Side-chain edits in a nanobody designed against primosomal replication protein N

A loop proline, flanked by threonine and valine, marked the site on primosomal replication protein N where the nanobody was modelled. The site also included strand residues, among them an isoleucine, a histidine and an arginine, and another loop bearing an arginine.

Target sequence: MGTNRLSLSGVVKERSALRYTPVGLPALDLVIEHQSVVQEEGVPRKVTMDCKSVCIGTLAAQAQQLAMDEPVDFQGFLAPARNGRGLVFHITLIQRANPAVPD

Starting nanobody: QLQLVESGGGLVQAGGSLRLSCTASGSTYYMGWFRQGPGKEREFVASIRTSDGTTYYADSVKGRFTISRDNAKNTLYLQMNSLKSEDTAVYYCAATDDDDPLFGKFHWGKGTRVTVSS

Predicted starting complex, target first:
Amino acid sequence: MGTNRLSLSGVVKERSALRYTPVGLPALDLVIEHQSVVQEEGVPRKVTMDCKSVCIGTLAAQAQQLAMDEPVDFQGFLAPARNGRGLVFHITLIQRANPAVPD
Amino acid sequence: QLQLVESGGGLVQAGGSLRLSCTASGSTYYMGWFRQGPGKEREFVASIRTSDGTTYYADSVKGRFTISRDNAKNTLYLQMNSLKSEDTAVYYCAATDDDDPLFGKFHWGKGTRVTVSS
């Protein structure tokens, strides 16, 4: 059994209307805009991407309250899109990006 | 292809009751009711997991509506009691043909209109 965990920072670029799952949980579809610089073989690489995402349950209400320019740290897992085209980031945790103020 | 046929809608006075029915043409894993009021988005009302009968309700209908299912007839029911004007909507039967509780593909009926007069 493998690990499937993703941590991704970004801002909400697109947000759907609230919908409901077969068991009545609220769900919210998002597009997260991500930018970073990562090291690959000692070489810095800029990464810019839009990430299709979903929040389900009580987290959907939290995601609905995010401002479009608000930097956010997301955690969750990746799974195939139901339409067979690409991956969807299933968000399981939303944390505000660290403020400049010390904890 | 899974087909859903609703019946039982109509006009009723506030405080009254109605029973909606929905017959499915094939295997289902979740069955439920959604509704769409005038100028509103379609919203969840209630659902039932067919494997064990577990029920789920929107807060706005708890204690007033009861979802149930007759396995032998593959028929879903919604007993609506203590109806209010805000319950006025087109009610849609919905069902999934897979067991995914979060992303199962909904099949939809054509809807049955419920009007609650004050």
């Amino acid at each position: 059994m493998g690990t499937n965990r993703l941590s991704l920072s970004g801002v909400v670029k697109e947000r759907s209307a609230l919908r409901y799952t077969p068991v009545g949980l609220p769900a919210l579809d998002l597009v997260i805009e991500h930018q970073s610089v990562v090291q690959e073989e000692g070489v810095p690489r800029k990464v810019t991407m839009d990430c299709k995402s979903v929040c389900i349950g009580t987290l959907a209400a939290q995601a609905q309250q995010l401002a479009m320019d608000e930097p956010v740290d997301f955690q969750g897992f990746l799974a195939p899109a139901r339409n067979g085209r690409g991956l969807v980031f299933h968000i399981t945790l939303i944390q505000r990006a660290n403020p400049a103020v010390p904890d | 292809q899974l087909q859903l046929v609703e019946s039982g809608g109509g006009l009723v006075q506030a405080g009254g009751s109605l029973r909606l029915s929905c017959t499915a043409s094939g295997s289902t894993y979740y069955m439920g009711w959604f509704r769409q009021g005038p100028g509103k988005e379609r919203e969840f009302v209630a659902s039932i997991r067919t494997s064990d009968g577990t029920t789920y309700y929107a807060d706005s209908v708890k204690g007033r509506f009861t979802i149930s299912r007759d396995n032998a007839k593959n028929t879903l029911y919604l007993q609506m009691n203590s109806l209010k004007s805000e319950d006025t909507a087109v009610y849609y039967c919905a069902a999934t043909d897979d067991d995914d509780p979060l992303f199962g593909k909904f099949h939809w009926g054509k809807g049955t209109r419920v009007t609650v007069s004050s």

All structures and binding effects described here were computed, and only experiments could confirm them. Residues were numbered sequentially along each chain, without an antibody numbering scheme. Each variant was compared with the parent sequence, the best design at that point.

In the starting model, the binder's Tyr30, Phe44, Ser47, Tyr56, Thr96 and Phe106 gathered around target residues Tyr20 to Gly24, the stretch containing Pro22. The binder's Leu102 and Phe103 lay against target Ile56, while its Asp98 and Asp100 formed salt bridges with target Arg82.

Y30N was predicted to bind worse and was dropped. The binder's tyrosine had rested against target Pro22 and Val23, and with asparagine the nanobody could not be placed reliably. A short polar amide was probably a poor substitute for a ring covering these nonpolar side chains.

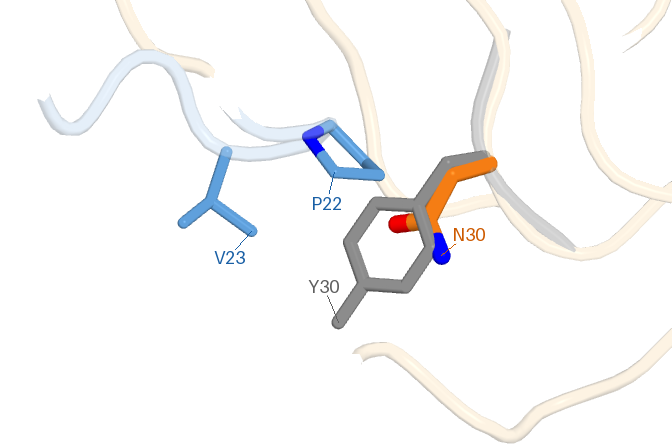
Y30N overlaid on the parent pose, with the old side chain gray, the new one orange, and target Pro22 and Val23 blue. In every panel, a dashed line is a polar contact in that particular model; the text follows the consensus of the predictions, so the two can differ.

With S47Y, predicted binding was worse. Binder Ser47 had hydrogen-bonded to the backbone of target Pro22, whereas the tyrosine variant gave no dependable binding geometry. A position so near the target backbone may have lacked room for a ring.

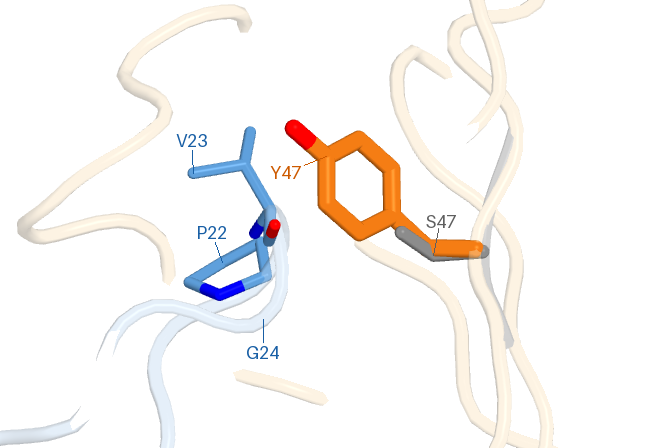
S47Y overlaid on the parent pose, beside target Pro22, Val23 and Gly24.

P101F left predicted binding about the same and was not kept. Like the proline, the phenylalanine only grazed target Thr21 and Pro22. Binder Leu102 gained a backbone hydrogen bond to target Arg19 while binder Phe103 lost contact with target Ile56, changes that may have offset each other.

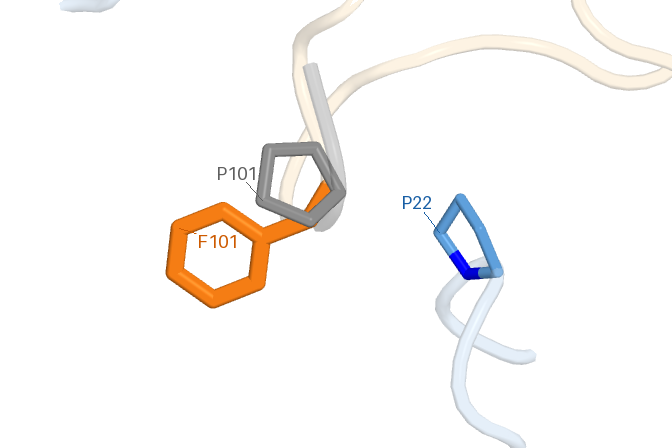
P101F near target Pro22, with the parent overlaid on the variant's pose.

The K105R variant was predicted to bind better and became the parent sequence. The lysine had made no consistent contact with the target, and the arginine came close to target Arg19. Like charges would ordinarily repel, so this contact did not explain the gain.

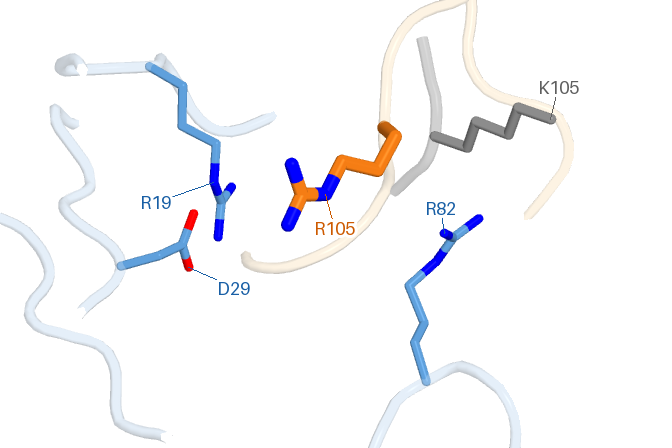
K105R with target Arg19, Asp29 and Arg82, the parent overlaid on the variant's pose.

F106W gave better predicted binding and was carried forward. In the parent sequence, binder Phe106 had leaned on target Pro22. Tryptophan covered both Thr21 and Pro22 and hydrogen-bonded to the backbone of target Tyr20, suggesting that its broad ring and NH donor suited this stretch. Elsewhere, the backbones of binder Pro101 and target Val23 formed a hydrogen bond, while binder Phe103 lost its backbone bond to target Arg82.

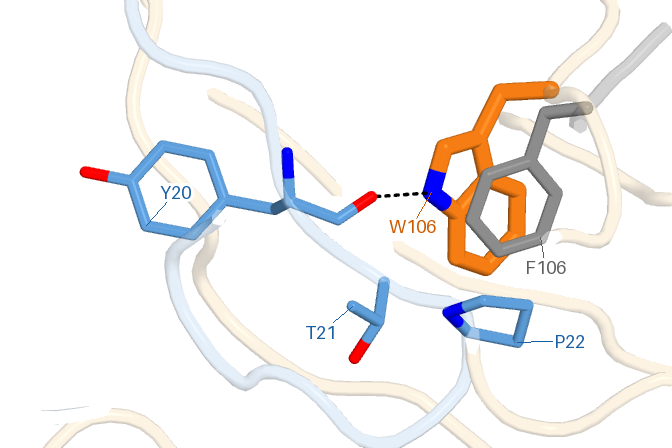
F106W with target Tyr20, Thr21 and Pro22.

G104L was predicted to bind far worse. Binder Gly104 had only brushed target Pro22, yet with leucine no reliable complex emerged. The bulky side chain may have crowded the proline or disturbed the shape of the binder's loop.

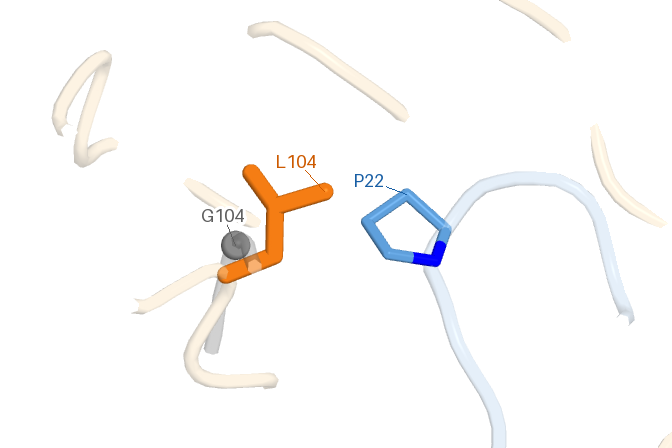
G104L overlaid on the parent pose, beside target Pro22.

For W106Y, the prediction was worse binding, so tryptophan stayed. Tyrosine still lay against target Pro22 and hydrogen-bonded to its backbone, but gave up the contact with Thr21 and the bond to Tyr20. Binder Phe103 regained its backbone bond to target Arg82, which apparently did not make up for the smaller ring's losses.

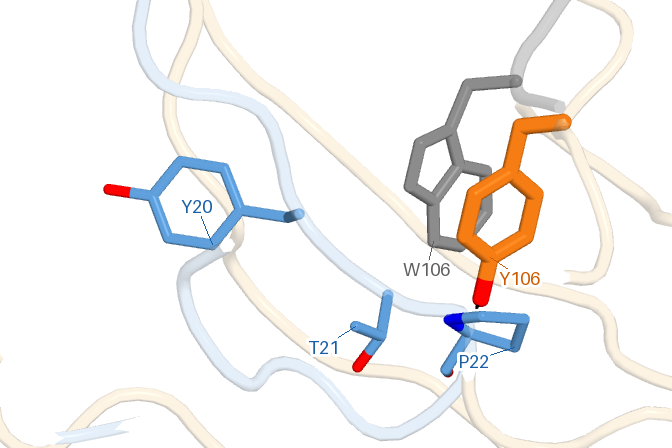
W106Y with target Tyr20, Thr21 and Pro22.

P101Y made little difference to predicted binding and was set aside. Tyrosine skimmed target Thr21, Pro22 and Val23 without the proline's backbone bond to Val23. Binder Leu102 gained a backbone bond to target Arg19, but the binder's Asp100 and Phe103 parted from target Arg82 and Ile56, respectively. As with phenylalanine, contacts seemed to be exchanged without net benefit.

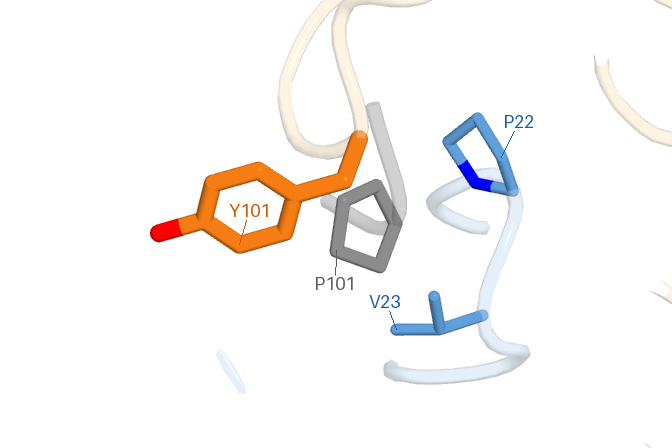
P101Y with target Pro22 and Val23.

The D100Q variant was expected to bind worse. Neutral glutamine lost the aspartate's salt bridge to target Arg82 and made only a glancing contact with target Pro22. Binder Asp97 picked up a bridge to Arg82, but this appeared not to be an equivalent replacement.

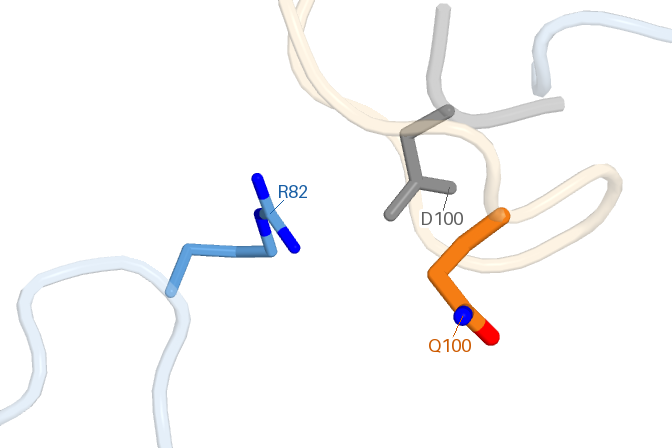
D100Q with target Arg82.

Predicted binding was essentially unchanged by F103Y, and the parent sequence stood. The phenylalanine had lain against target Val54, Ile56, Arg82 and His90. Tyrosine kept the packing with Ile56 and His90, hydrogen-bonded to His90 and bonded through its backbone to Arg82. The polar gains may have roughly balanced the lost packing.

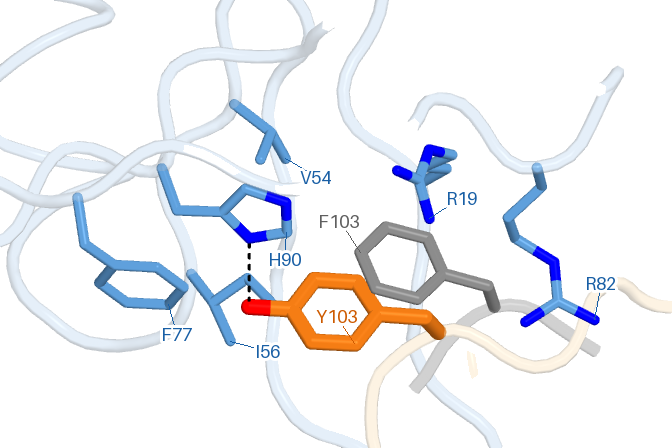
F103Y with target Arg19, Val54, Ile56, Phe77, Arg82 and His90.

Together, Y30R and G104I were predicted to bind far worse. Binder Tyr30 had covered target Pro22 and Val23, with binder Gly104 at the proline's edge, and the variant's placement was uncertain. Either the lost ring or the added bulk could have been responsible, as both positions had already proved sensitive.

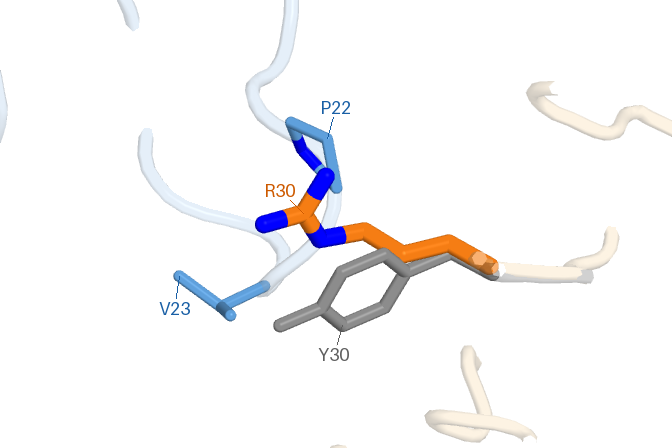
Y30R overlaid on the parent pose, beside target Pro22 and Val23.

S47K made predicted binding far worse. The serine had hydrogen-bonded to the backbone of target Pro22, and lysine yielded no trustworthy arrangement of the chains. Since lysine and tyrosine can both donate hydrogen bonds, their size was the likelier shared problem.

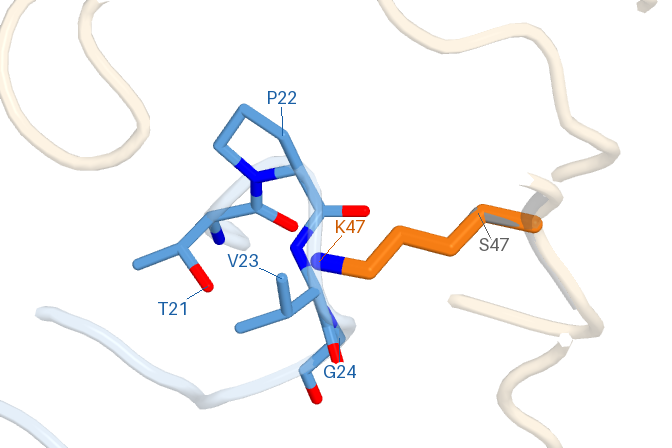
S47K overlaid on the parent pose, beside target Thr21, Pro22, Val23 and Gly24.

Far worse binding was also computed for T96L. Binder Thr96 had sat against target Pro22, and the leucine variant could not be positioned with confidence. Although leucine is more hydrophobic, it was probably too large for the space beside the proline.

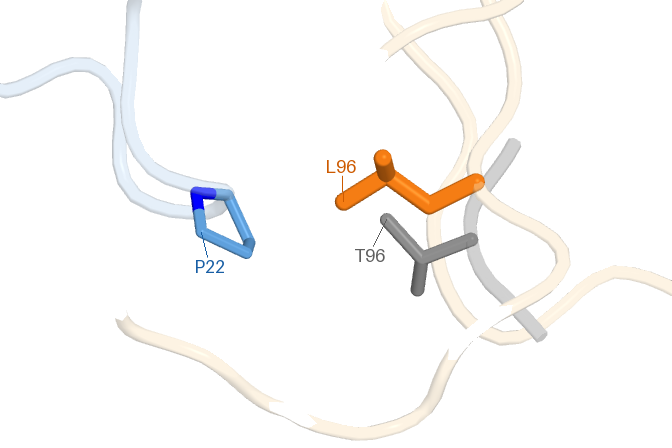
T96L with target Pro22.

F103E was predicted to bind better and entered the parent sequence. Glutamate gave up the ring's contacts with target Val54 and Ile56, stayed against Arg82 and His90, and hydrogen-bonded to His90. Tyrosine had also bonded to that histidine without benefit, so the advantage may have come from negative charge near the target's arginines, although the glutamate showed no salt bridge.

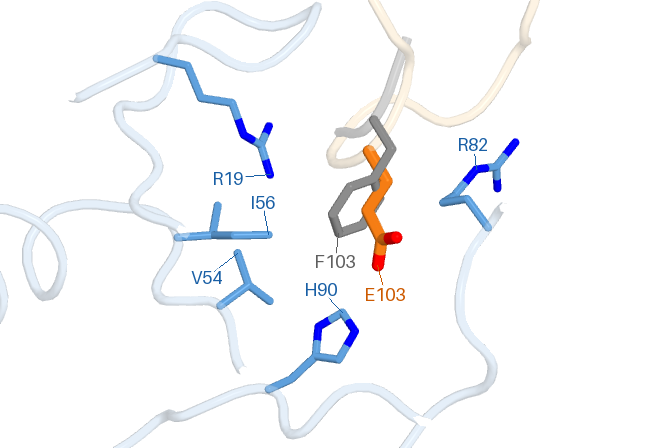
F103E with target Arg19, Val54, Ile56, Arg82 and His90.

With W106L, the nanobody was expected to bind far worse. The tryptophan had spanned target Thr21 and Pro22 and bonded to the Tyr20 backbone, whereas leucine left no convincing model of the complex. Alongside the phenylalanine and tyrosine results, this suggested a need for an aromatic face, best supplied by tryptophan.

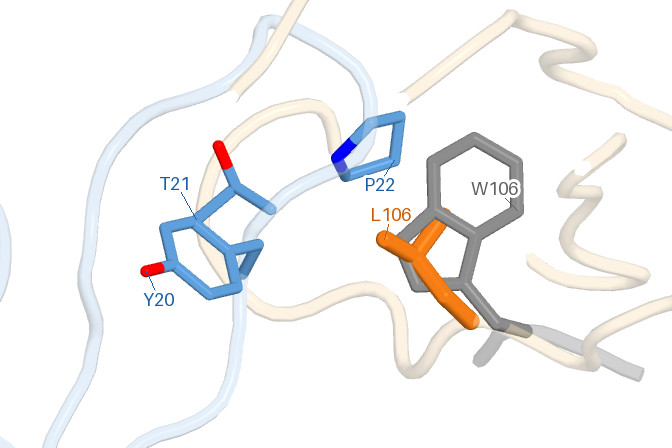
W106L with target Tyr20, Thr21 and Pro22.

The combination of L102V and G104A was predicted to bind better, and both edits were kept. Where leucine had met only target Ile56, valine contacted Val54, Ile56 and His90 and made a backbone hydrogen bond to Arg19. Alanine lightly touched target Arg19 and Arg82 as well as Pro22. The gain came although binder Asp100 lost its bridge to target Arg82 and binder Glu103 its bond to target His90. Valine's wider packing was a plausible contributor, but neither edit was tested alone.

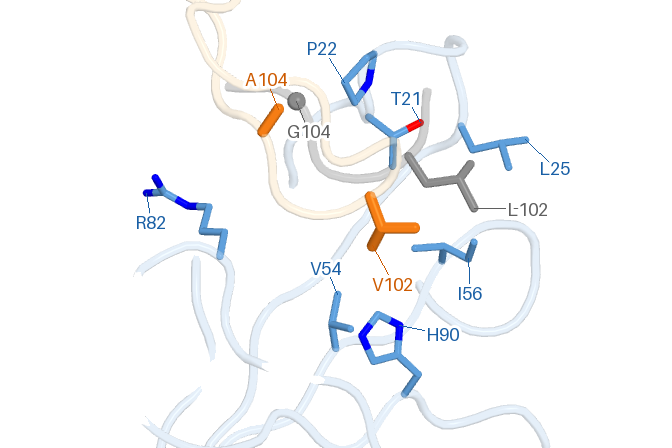
L102V and G104A with target Thr21, Pro22, Leu25, Val54, Ile56, Arg82 and His90.

T50W was predicted to bind about as well as the parent sequence and was not adopted. Neither side chain engaged the target consistently, probably because the position lay outside the interface. Binder Ala104 settled against target Pro22 and binder Trp106 bonded to the backbone of target Thr21, without evident benefit.

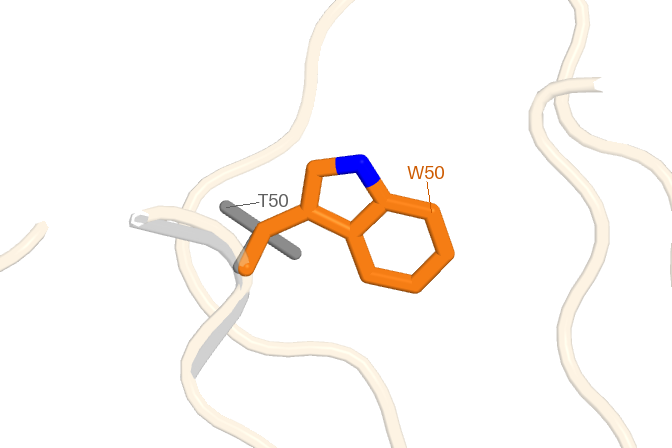
T50W, with no target residue near enough to be drawn.

The best design overall carried L102V, F103E, G104A, K105R and F106W. It was predicted to bind far better than the starting nanobody, and its interface was modelled with confidence.

Final nanobody: QLQLVESGGGLVQAGGSLRLSCTASGSTYYMGWFRQGPGKEREFVASIRTSDGTTYYADSVKGRFTISRDNAKNTLYLQMNSLKSEDTAVYYCAATDDDDPVEARWHWGKGTRVTVSS

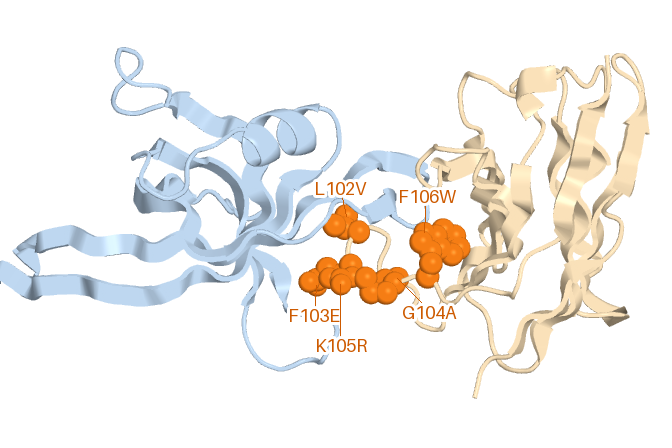
The final complex, with the target pale blue, the binder pale orange and side chains that differ from the start as orange spheres.

Taken together, the predictions favored a close fit around target Pro22 and its neighbors. In the final model, the binder's Tyr30, Phe34, Phe44, Tyr56 and Trp106 lined this stretch with aromatic rings, although only positions 30 and 106 among these were varied. Tyrosine was preferred at 30, and tryptophan, with its hydrogen bond to the target backbone, at 106. Small side chains were favored nearby: serine at 47, threonine at 96, and alanine or glycine at 104.

Across the rest of the site, the predictions favored a binder with compact, nonpolar Val102 against target Val54, Ile56 and His90, and acidic Glu103 beside target Arg82. Aspartate was preferred to glutamine at binder position 100, even though its salt bridge did not persist. Arginine was preferred at 105, where the final model showed packing against target Arg19 and a salt bridge to target Asp29 that may have outweighed nearby like charges. Aromatic rings at binder positions 50 and 101 brought no predicted benefit. The changes to avoid were removing the ring at 30 or 106 and placing bulky side chains at 47, 96 or 104.